Target, a putative glycerophosphoryl diester phosphodiesterase from Gammaproteobacteria: MIIIAHRGARATHPENTLAAFQAALDSGAPAIELDIHEQDGELWVIHDKWLNRTTNGIGLLKWFDKSSLQKLDAGNGEVIPTLKQVMDLIQGQCALNIEVKGIDNLEQLYSHLDLALSDYGFQEEQLIVSSFNHDWLAQIKRSRPQTLIGALTGSKGTDKAKFAQRLKADSVNIDLDVIDQDFVQDAKLRGLAVYVYTVNQLEDWQWLSEIGVDGVFCDCPSEAIEHYPQPSHFRWK

Starting minibinder, 81 residues: HDEDDEEDEEEREEQMERIYKELMRLIQKNEDGEVSEEDLIRMQQLHPQMAALATRPSMRDVARRLREKIEKLTEKYKEQQ

In silico complex, binder last:
Amino acid sequence: MIIIAHRGARATHPENTLAAFQAALDSGAPAIELDIHEQDGELWVIHDKWLNRTTNGIGLLKWFDKSSLQKLDAGNGEVIPTLKQVMDLIQGQCALNIEVKGIDNLEQLYSHLDLALSDYGFQEEQLIVSSFNHDWLAQIKRSRPQTLIGALTGSKGTDKAKFAQRLKADSVNIDLDVIDQDFVQDAKLRGLAVYVYTVNQLEDWQWLSEIGVDGVFCDCPSEAIEHYPQPSHFRWK
Amino acid sequence: HDEDDEEDEEEREEQMERIYKELMRLIQKNEDGEVSEEDLIRMQQLHPQMAALATRPSMRDVARRLREKIEKLTEKYKEQQ
């Protein structure tokens, strides 16, 4: 069972910051997850569309220009990173899950994926793009069939993982509160990896490992890795 | 319909943005210098309009934090008198 550092090592460092990503790398995490929003020609690494929870900024991210966003404190003197800054830090040392929370132009994402391959030392199989917006995932797969996608859901429909198969997704990423063994078996029959968010308790790691979950998003990767040895090189495919 | 709800939310966010930008302009002007009574009156007129638009927890948090800034400026004005 693969441990995915949720917004980096967010249990010990400010979420979605270079410090949190470096701490995840130092822990030996085989994969890192981050969230992106497009604003003013950049892809910003931040979870919420509102600045209030994780930064000293007040209001919507979209209310601010690039120069204003660059000045914000995202915790302990950390900036809100750009995706380029994070890719420059990681340099293909681990796999990367890029969750798209907000985007105006998917070409911005595509150019960043190309840079990851050409300039930042990533291989194609180390990158997966995920979203709750399945229309974006469908567009990505039509434009870039080689790009790995993860279909996010916070609920479990009567057709289980079929929606992810229709998207030609490579994974289904599902809420801990709704996952069960039947869903895992259905996803396996469809050739889908199953990743579960957000899992921070030893009891839940044990249960999810037993039912055959492929990976978990975790806030404290160093703790989880003590219980679950990780490969030195992980690829989504 | 989810589309109608998204358009209503977008309109509300745009209205909040206009009020936010004017409030922040006034707040910063008055933090950087002497507090103007005229500017405080304008802030006190604008803030309730923002609060009325604040239908979500994050929006209410914006309104609360701006109220705190306006309250600090009110105290600064009293000290200038």

The site comprised the target's loop residues Lys49, Trp50, Asn52, Asn56 to Leu60 and Phe64, along with helical Trp63. From the binder's first helix, Glu13 reached Lys49 and Leu60, Met16 and Glu17 lay against Trp63, and Tyr20 met Ile58, Trp63 and Phe64. From its third helix, Ser58, Met59, Asp61, Val62 and Arg65 together covered Trp50, Asn52 and Ile58.

All structures and binding changes here were computed, not measured. Each round mutated the parent, meaning the best design up to then, and was compared with it.

Carrying Lys21 to Arg and Ser58 to Gly, the first variant was predicted to attach less firmly, and it could not be placed reliably on the target. Lys21 had only grazed the target's Trp63, while Ser58 had rested on Trp50 and hydrogen-bonded through its backbone to Asn52. Glycine offers no side chain and may have loosened the helix.

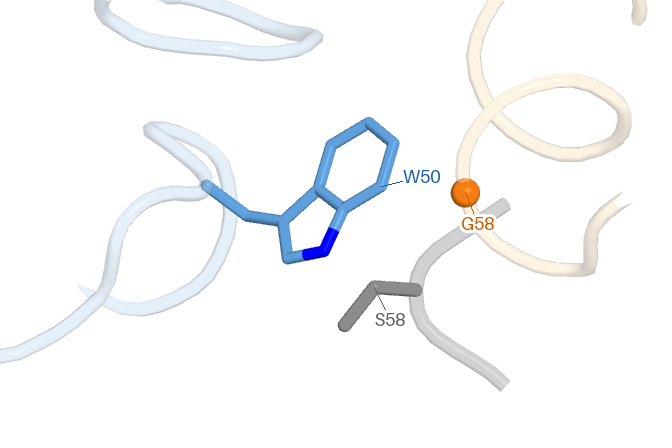
Ser58 to Gly beside the target's Trp50, with the old side chain in gray, the new residue in orange and the target in blue. Each close-up shows one of several predicted models, with close polar atoms joined by dashes; the text follows the consensus of the predictions, so the two can differ.

In round 2, the predicted effect of Glu17 to Leu and Asp61 to Ser was detrimental, leaving the binding mode uncertain. Leucine could in principle replace Glu17 against the target's Trp63, but serine may have been too short to keep Asp61's hydrogen bond to Asn52.

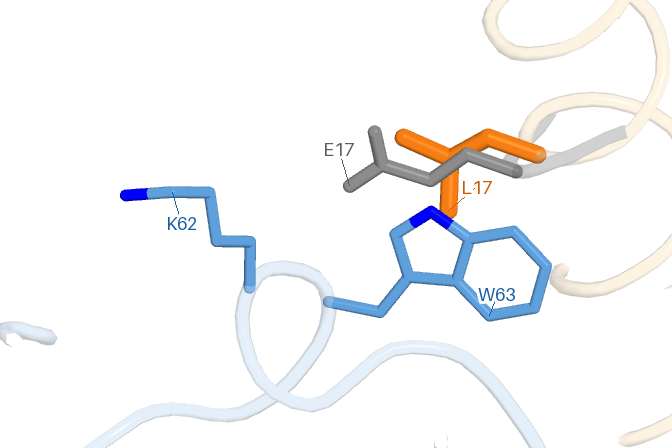
Glu17 to Leu near the target's Lys62 and Trp63.

According to the prediction for round 3, the variant with Tyr20 to Phe and Arg65 to Gln bound worse than the parent, with no dependable pose. Phenylalanine lacks the hydroxyl with which Tyr20 presumably hydrogen-bonded to the backbone of the target's Ile58. Glutamine also shortened the side chain that Arg65 had laid against that isoleucine.

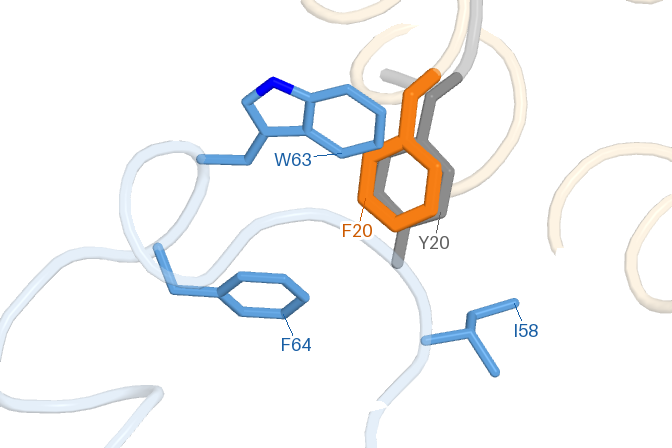
Tyr20 to Phe among the target's Ile58, Trp63 and Phe64.

With Glu17 to Gln and Ser58 to Thr in round 4, the binder was expected to hold less firmly, and its position was unresolved. Both were conservative changes, beside the target's Trp63 and Trp50 respectively. Threonine's branch may have fitted poorly, but the old contacts offered no clear explanation.

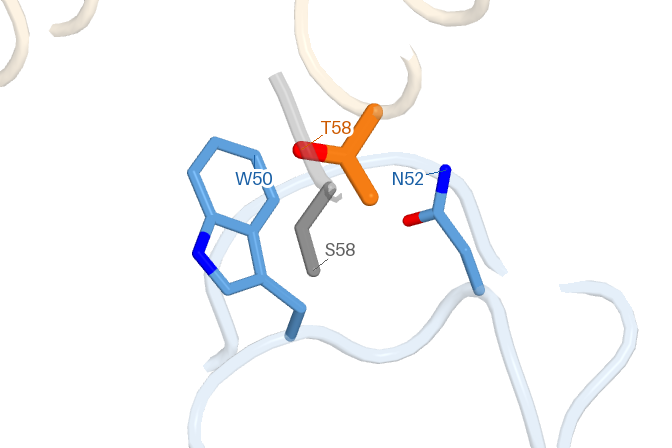
Ser58 to Thr beside the target's Trp50 and Asn52.

In round 5, Glu13 to Asp and Met59 to Ile had a detrimental effect on modelled binding, and no trustworthy complex emerged. Aspartate kept the charge but perhaps lacked the reach for Glu13's salt bridge to the target's Lys49. Isoleucine replaced a flexible side chain on Trp50 with a stiffer, branched one.

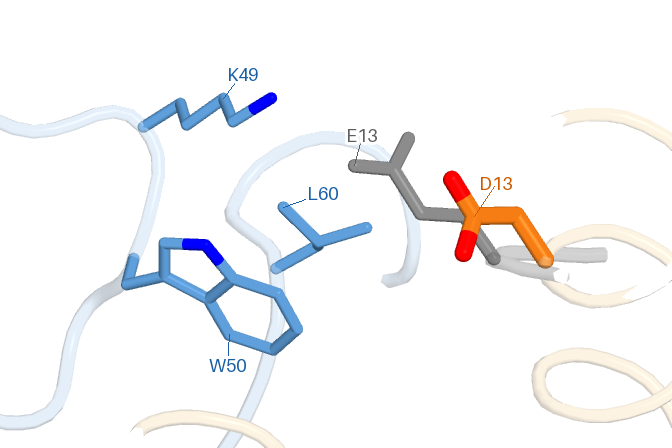
Glu13 to Asp near the target's Lys49, Trp50 and Leu60.

The round 6 variant, Glu13 to Phe with Arg65 to Ser, was predicted to bind worse than the parent and had no settled pose. Phenylalanine could not form the salt bridge to the target's Lys49, and serine offered little to replace arginine's long chain against Ile58.

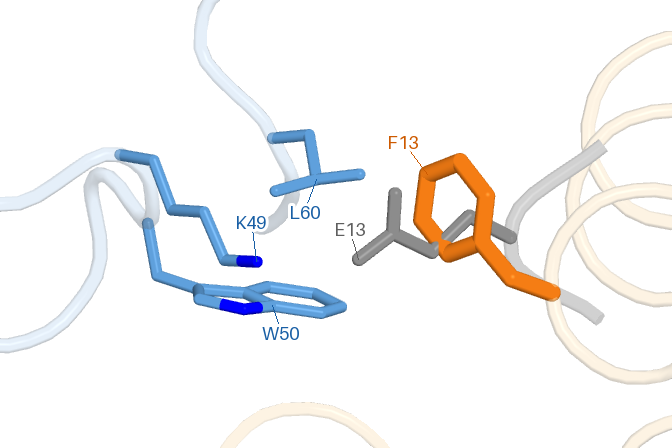
Glu13 to Phe near the target's Lys49, Trp50 and Leu60.

Carrying Met16 to Asp and Glu17 to Ser in round 7, the binder was predicted to attach less firmly, in no well-defined orientation. Both original residues had leaned on the target's Trp63. Short polar replacements would probably cover less of its ring.

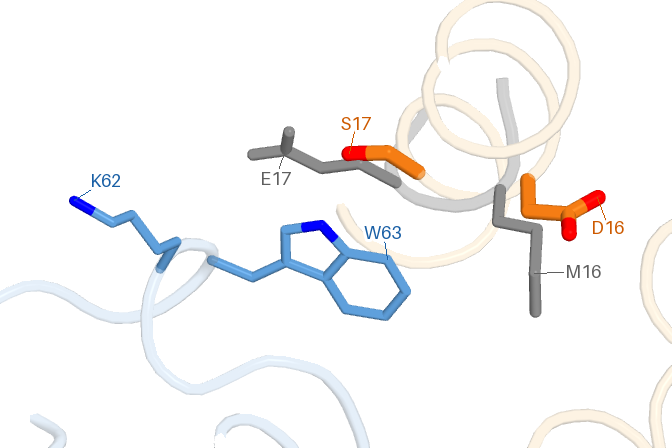
Met16 to Asp and Glu17 to Ser beside the target's Lys62 and Trp63.

The computed effect of Glu13 to His and Tyr20 to Thr in round 8 was unfavorable, and the pose was doubtful. Histidine removed the negative charge facing the target's Lys49. Threonine retained a hydroxyl but was probably too small to span Ile58, Trp63 and Phe64 as tyrosine had.

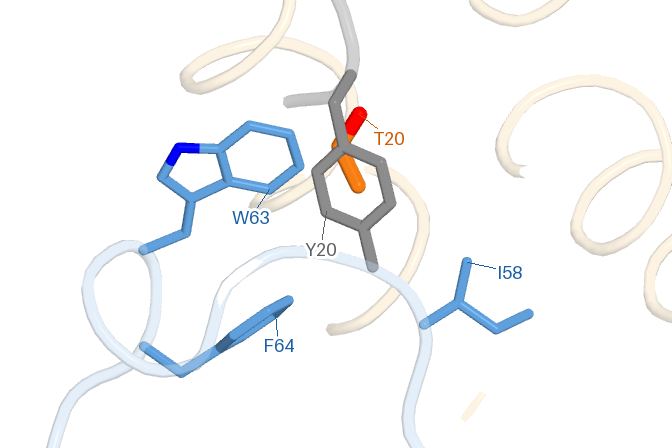
Tyr20 to Thr among the target's Ile58, Trp63 and Phe64.

For round 9, the prediction had Glu13 to Lys with Arg65 to Gln binding worse than the parent, without a credible placement. In the parent's arrangement, Lys13 would have faced a like charge on the target's Lys49, and Gln65 would have offered less surface to Ile58.

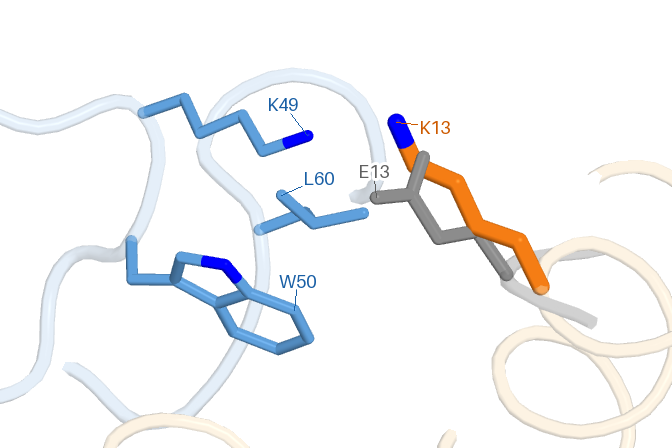
Glu13 to Lys, with the variant laid onto the parent's pose, near the target's Lys49, Trp50 and Leu60.

With Glu13 to Asp and Met59 to Glu in round 10, attachment was expected to be weaker, and the complex remained ill-defined. The shorter acid again had farther to reach for the target's Lys49, while a charge replaced the nonpolar methionine against Trp50. Either could have been costly.

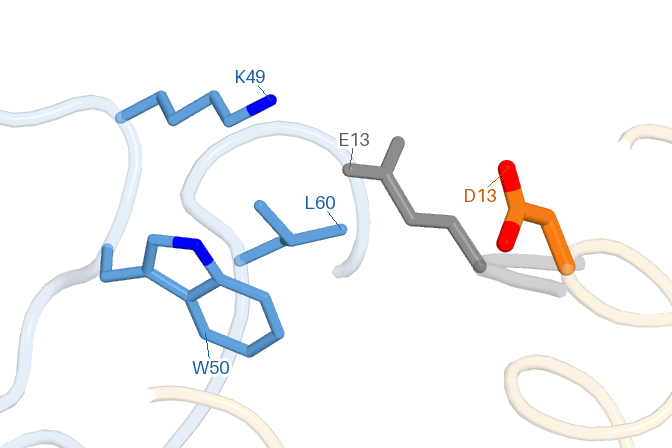
Glu13 to Asp with the target's Lys49, Trp50 and Leu60.

In round 11, Glu13 to Met and Val62 to Asn were detrimental to predicted binding and left the pose in doubt. Methionine might suit the target's Leu60 but could not pair with Lys49. Val62 had nestled against Trp50 and Ile58, a nonpolar setting likely to disfavor an amide.

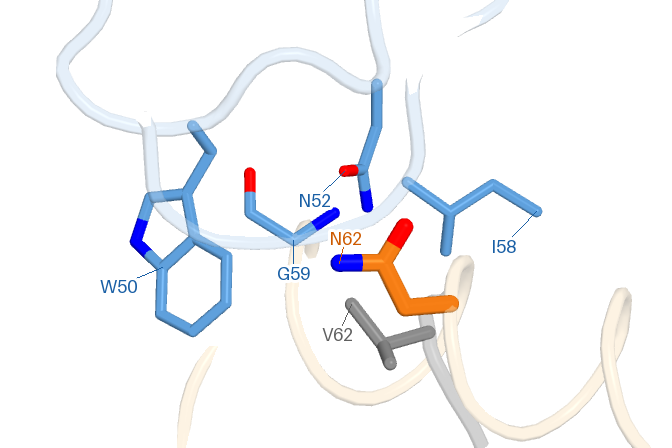
Val62 to Asn, with the variant superposed on the parent's pose, near the target's Trp50, Asn52, Ile58 and Gly59.

As modelled in round 12, the variant with Glu17 to Trp and Ser58 to Met bound worse than the parent and could not be positioned with confidence. Both mutations added bulk where the binder already touched the target, at Trp63 and Trp50, so crowding was a possible cause.

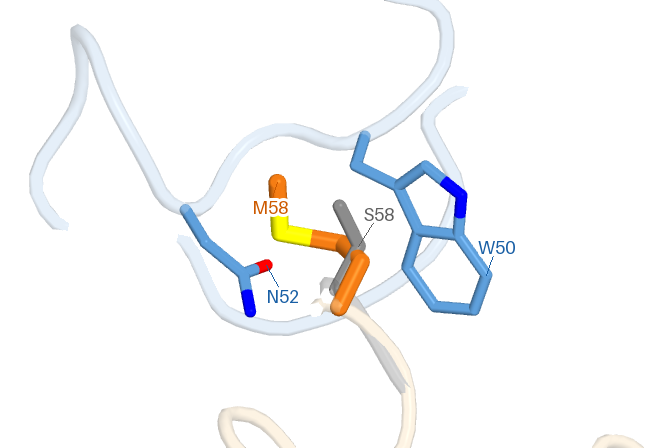
Ser58 to Met beside the target's Trp50 and Asn52.

Carrying Tyr20 to Trp and Lys69 to Val in round 13, the binder was predicted to attach far more firmly, and this variant became the parent. Trp20 kept the hydrogen bond to the backbone of the target's Ile58 and the contacts with Trp63 and Phe64. Its indole combines an NH donor with a broader ring, which plausibly filled this spot better. Val69, like the lysine, only brushed Ile58, while the binder's Leu66 newly settled against it. The two mutations' contributions were not separated.

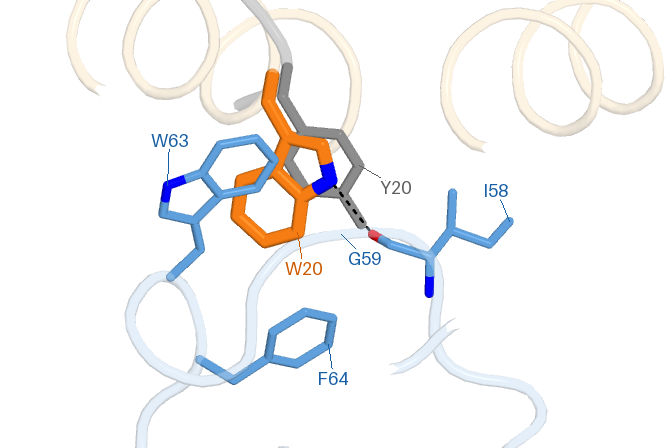
Tyr20 to Trp among the target's Ile58, Gly59, Trp63 and Phe64.

In round 14, the predicted effect of Ser58 to Asp and Val69 to Lys was favorable, and both were carried forward. Asp58 preserved serine's contact with the target's Trp50 and its backbone hydrogen bond to Asn52. The restored Lys69 now lay against Ile58, which valine had hardly reached. The gain could have come from either, but valine was evidently dispensable.

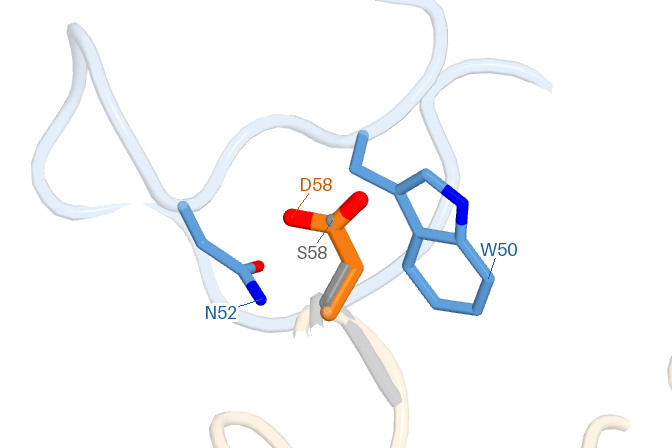
Ser58 to Asp beside the target's Trp50 and Asn52.

According to the prediction for round 15, the variant with Glu17 to Met and Asp58 to Leu bound far worse than the parent. Met17 still touched the target's Trp63 and Leu58 still touched Trp50, but the backbone hydrogen bond to Asn52 was gone. The binder's Glu13 also lost contact with Leu60, and its Arg56 came close to the like-charged Lys49. Together these changes suggested that the binder had shifted unfavorably.

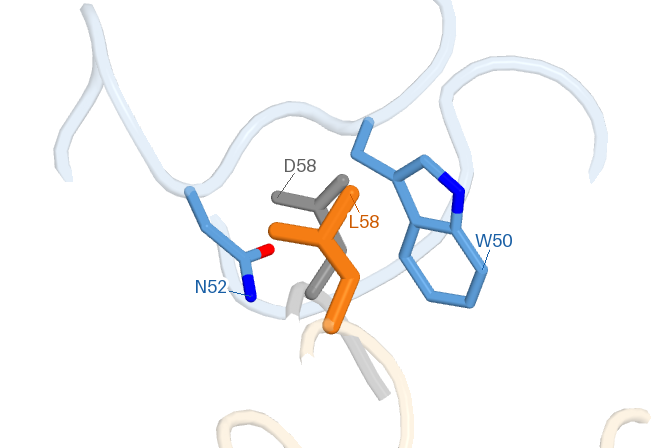
Asp58 to Leu beside the target's Trp50 and Asn52.

With Val62 to Ala and Arg65 to Tyr in round 16, the binder was expected to hold far less firmly, and no reliable pose was found. Alanine would leave a gap where valine had met the target's Trp50 and Ile58, and a rigid tyrosine ring may not have followed arginine's path along Ile58.

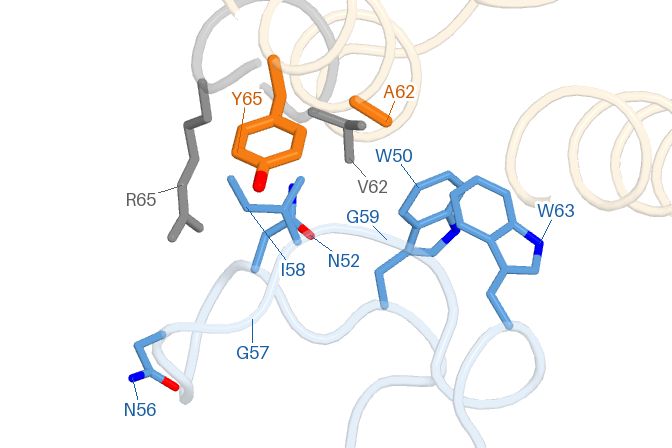
Val62 to Ala and Arg65 to Tyr near the target's Trp50, Asn52, Asn56 to Gly59 and Trp63.

In round 17, Glu17 to Asn and Arg18 to Pro had a favorable effect on computed binding, and the variant became the parent. Asn17 stayed against the target's Trp63, and neither arginine nor proline at position 18 made a lasting target contact. The binder's Glu13 gained a contact with Trp50. Proline tends to bend or interrupt a helix, so the first helix may have been reseated, although neither mutation was tested alone.

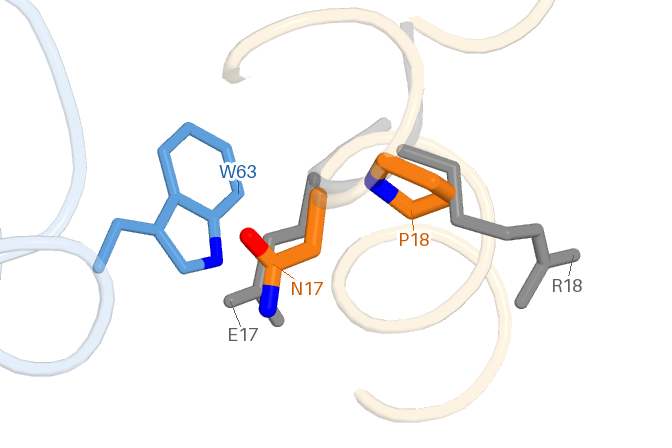
Glu17 to Asn and Arg18 to Pro near the target's Trp63.

The round 18 variant, Trp20 to His with Met59 to Glu, was predicted to bind far worse than the parent, and its placement was uncertain. Histidine can donate a hydrogen bond but has much less ring to offer the target's Trp63 and Phe64. Glutamate again put a charge where methionine had covered Trp50.

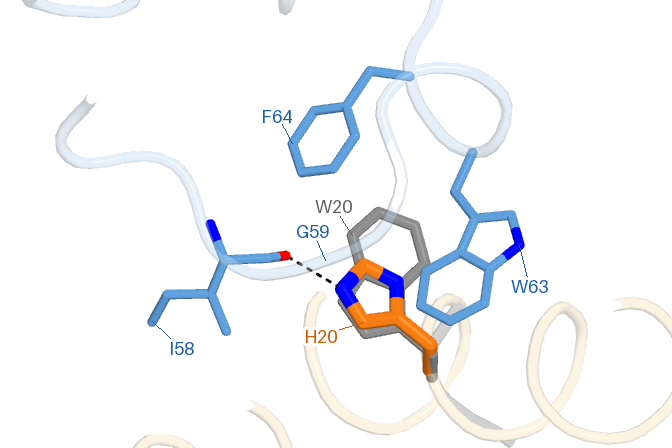
Trp20 to His among the target's Ile58, Gly59, Trp63 and Phe64.

The best design overall came from round 17 and differed from the start by Glu17 to Asn, Arg18 to Pro, Tyr20 to Trp and Ser58 to Asp. It was predicted to bind far better than the starting design, with a confidently modelled interface.

Final sequence: HDEDDEEDEEEREEQMNPIWKELMRLIQKNEDGEVSEEDLIRMQQLHPQMAALATRPDMRDVARRLREKIEKLTEKYKEQQ

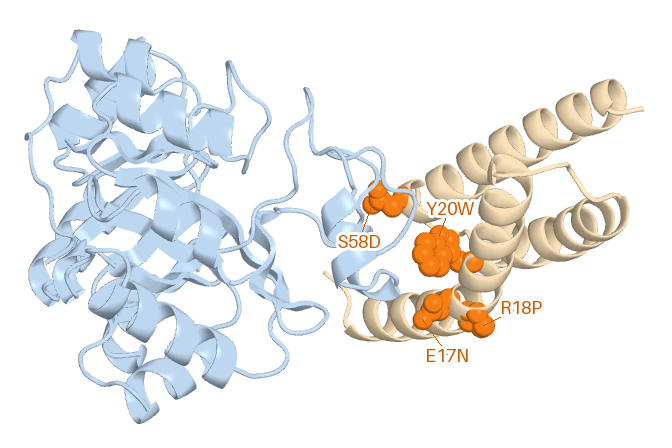
The whole final complex, with the target in pale blue, the binder in pale orange and the side chains that differ from the start as orange spheres.

Because mutations always came in pairs, the preferences at single positions remained inferences. On the binder's first helix, the predictions favored a large aromatic hydrogen-bond donor at position 20, with tryptophan meeting the target's Ile58 backbone, Trp63 and Phe64. They also favored Glu13 for its salt bridge to Lys49, and Met16 and Asn17 against Trp63, the latter accompanied by Pro18.

On the third helix, they favored aspartate at position 58, keeping the backbone bond to the target's Asn52, and Asp61 as another hydrogen-bonding partner for that asparagine. Nonpolar Met59 and Val62 covered Trp50, while Val62, Leu66 and the long chains of Arg65 and Lys69 gathered around Ile58.

The predictions argued against replacing Glu13, even with aspartate, against smaller or donor-free residues at position 20, and against bulky hydrophobic residues at 17 and 58. Variants that put a charge at 16 or 59, made 62 smaller or polar, or replaced Asp61 or Arg65 also fared worse.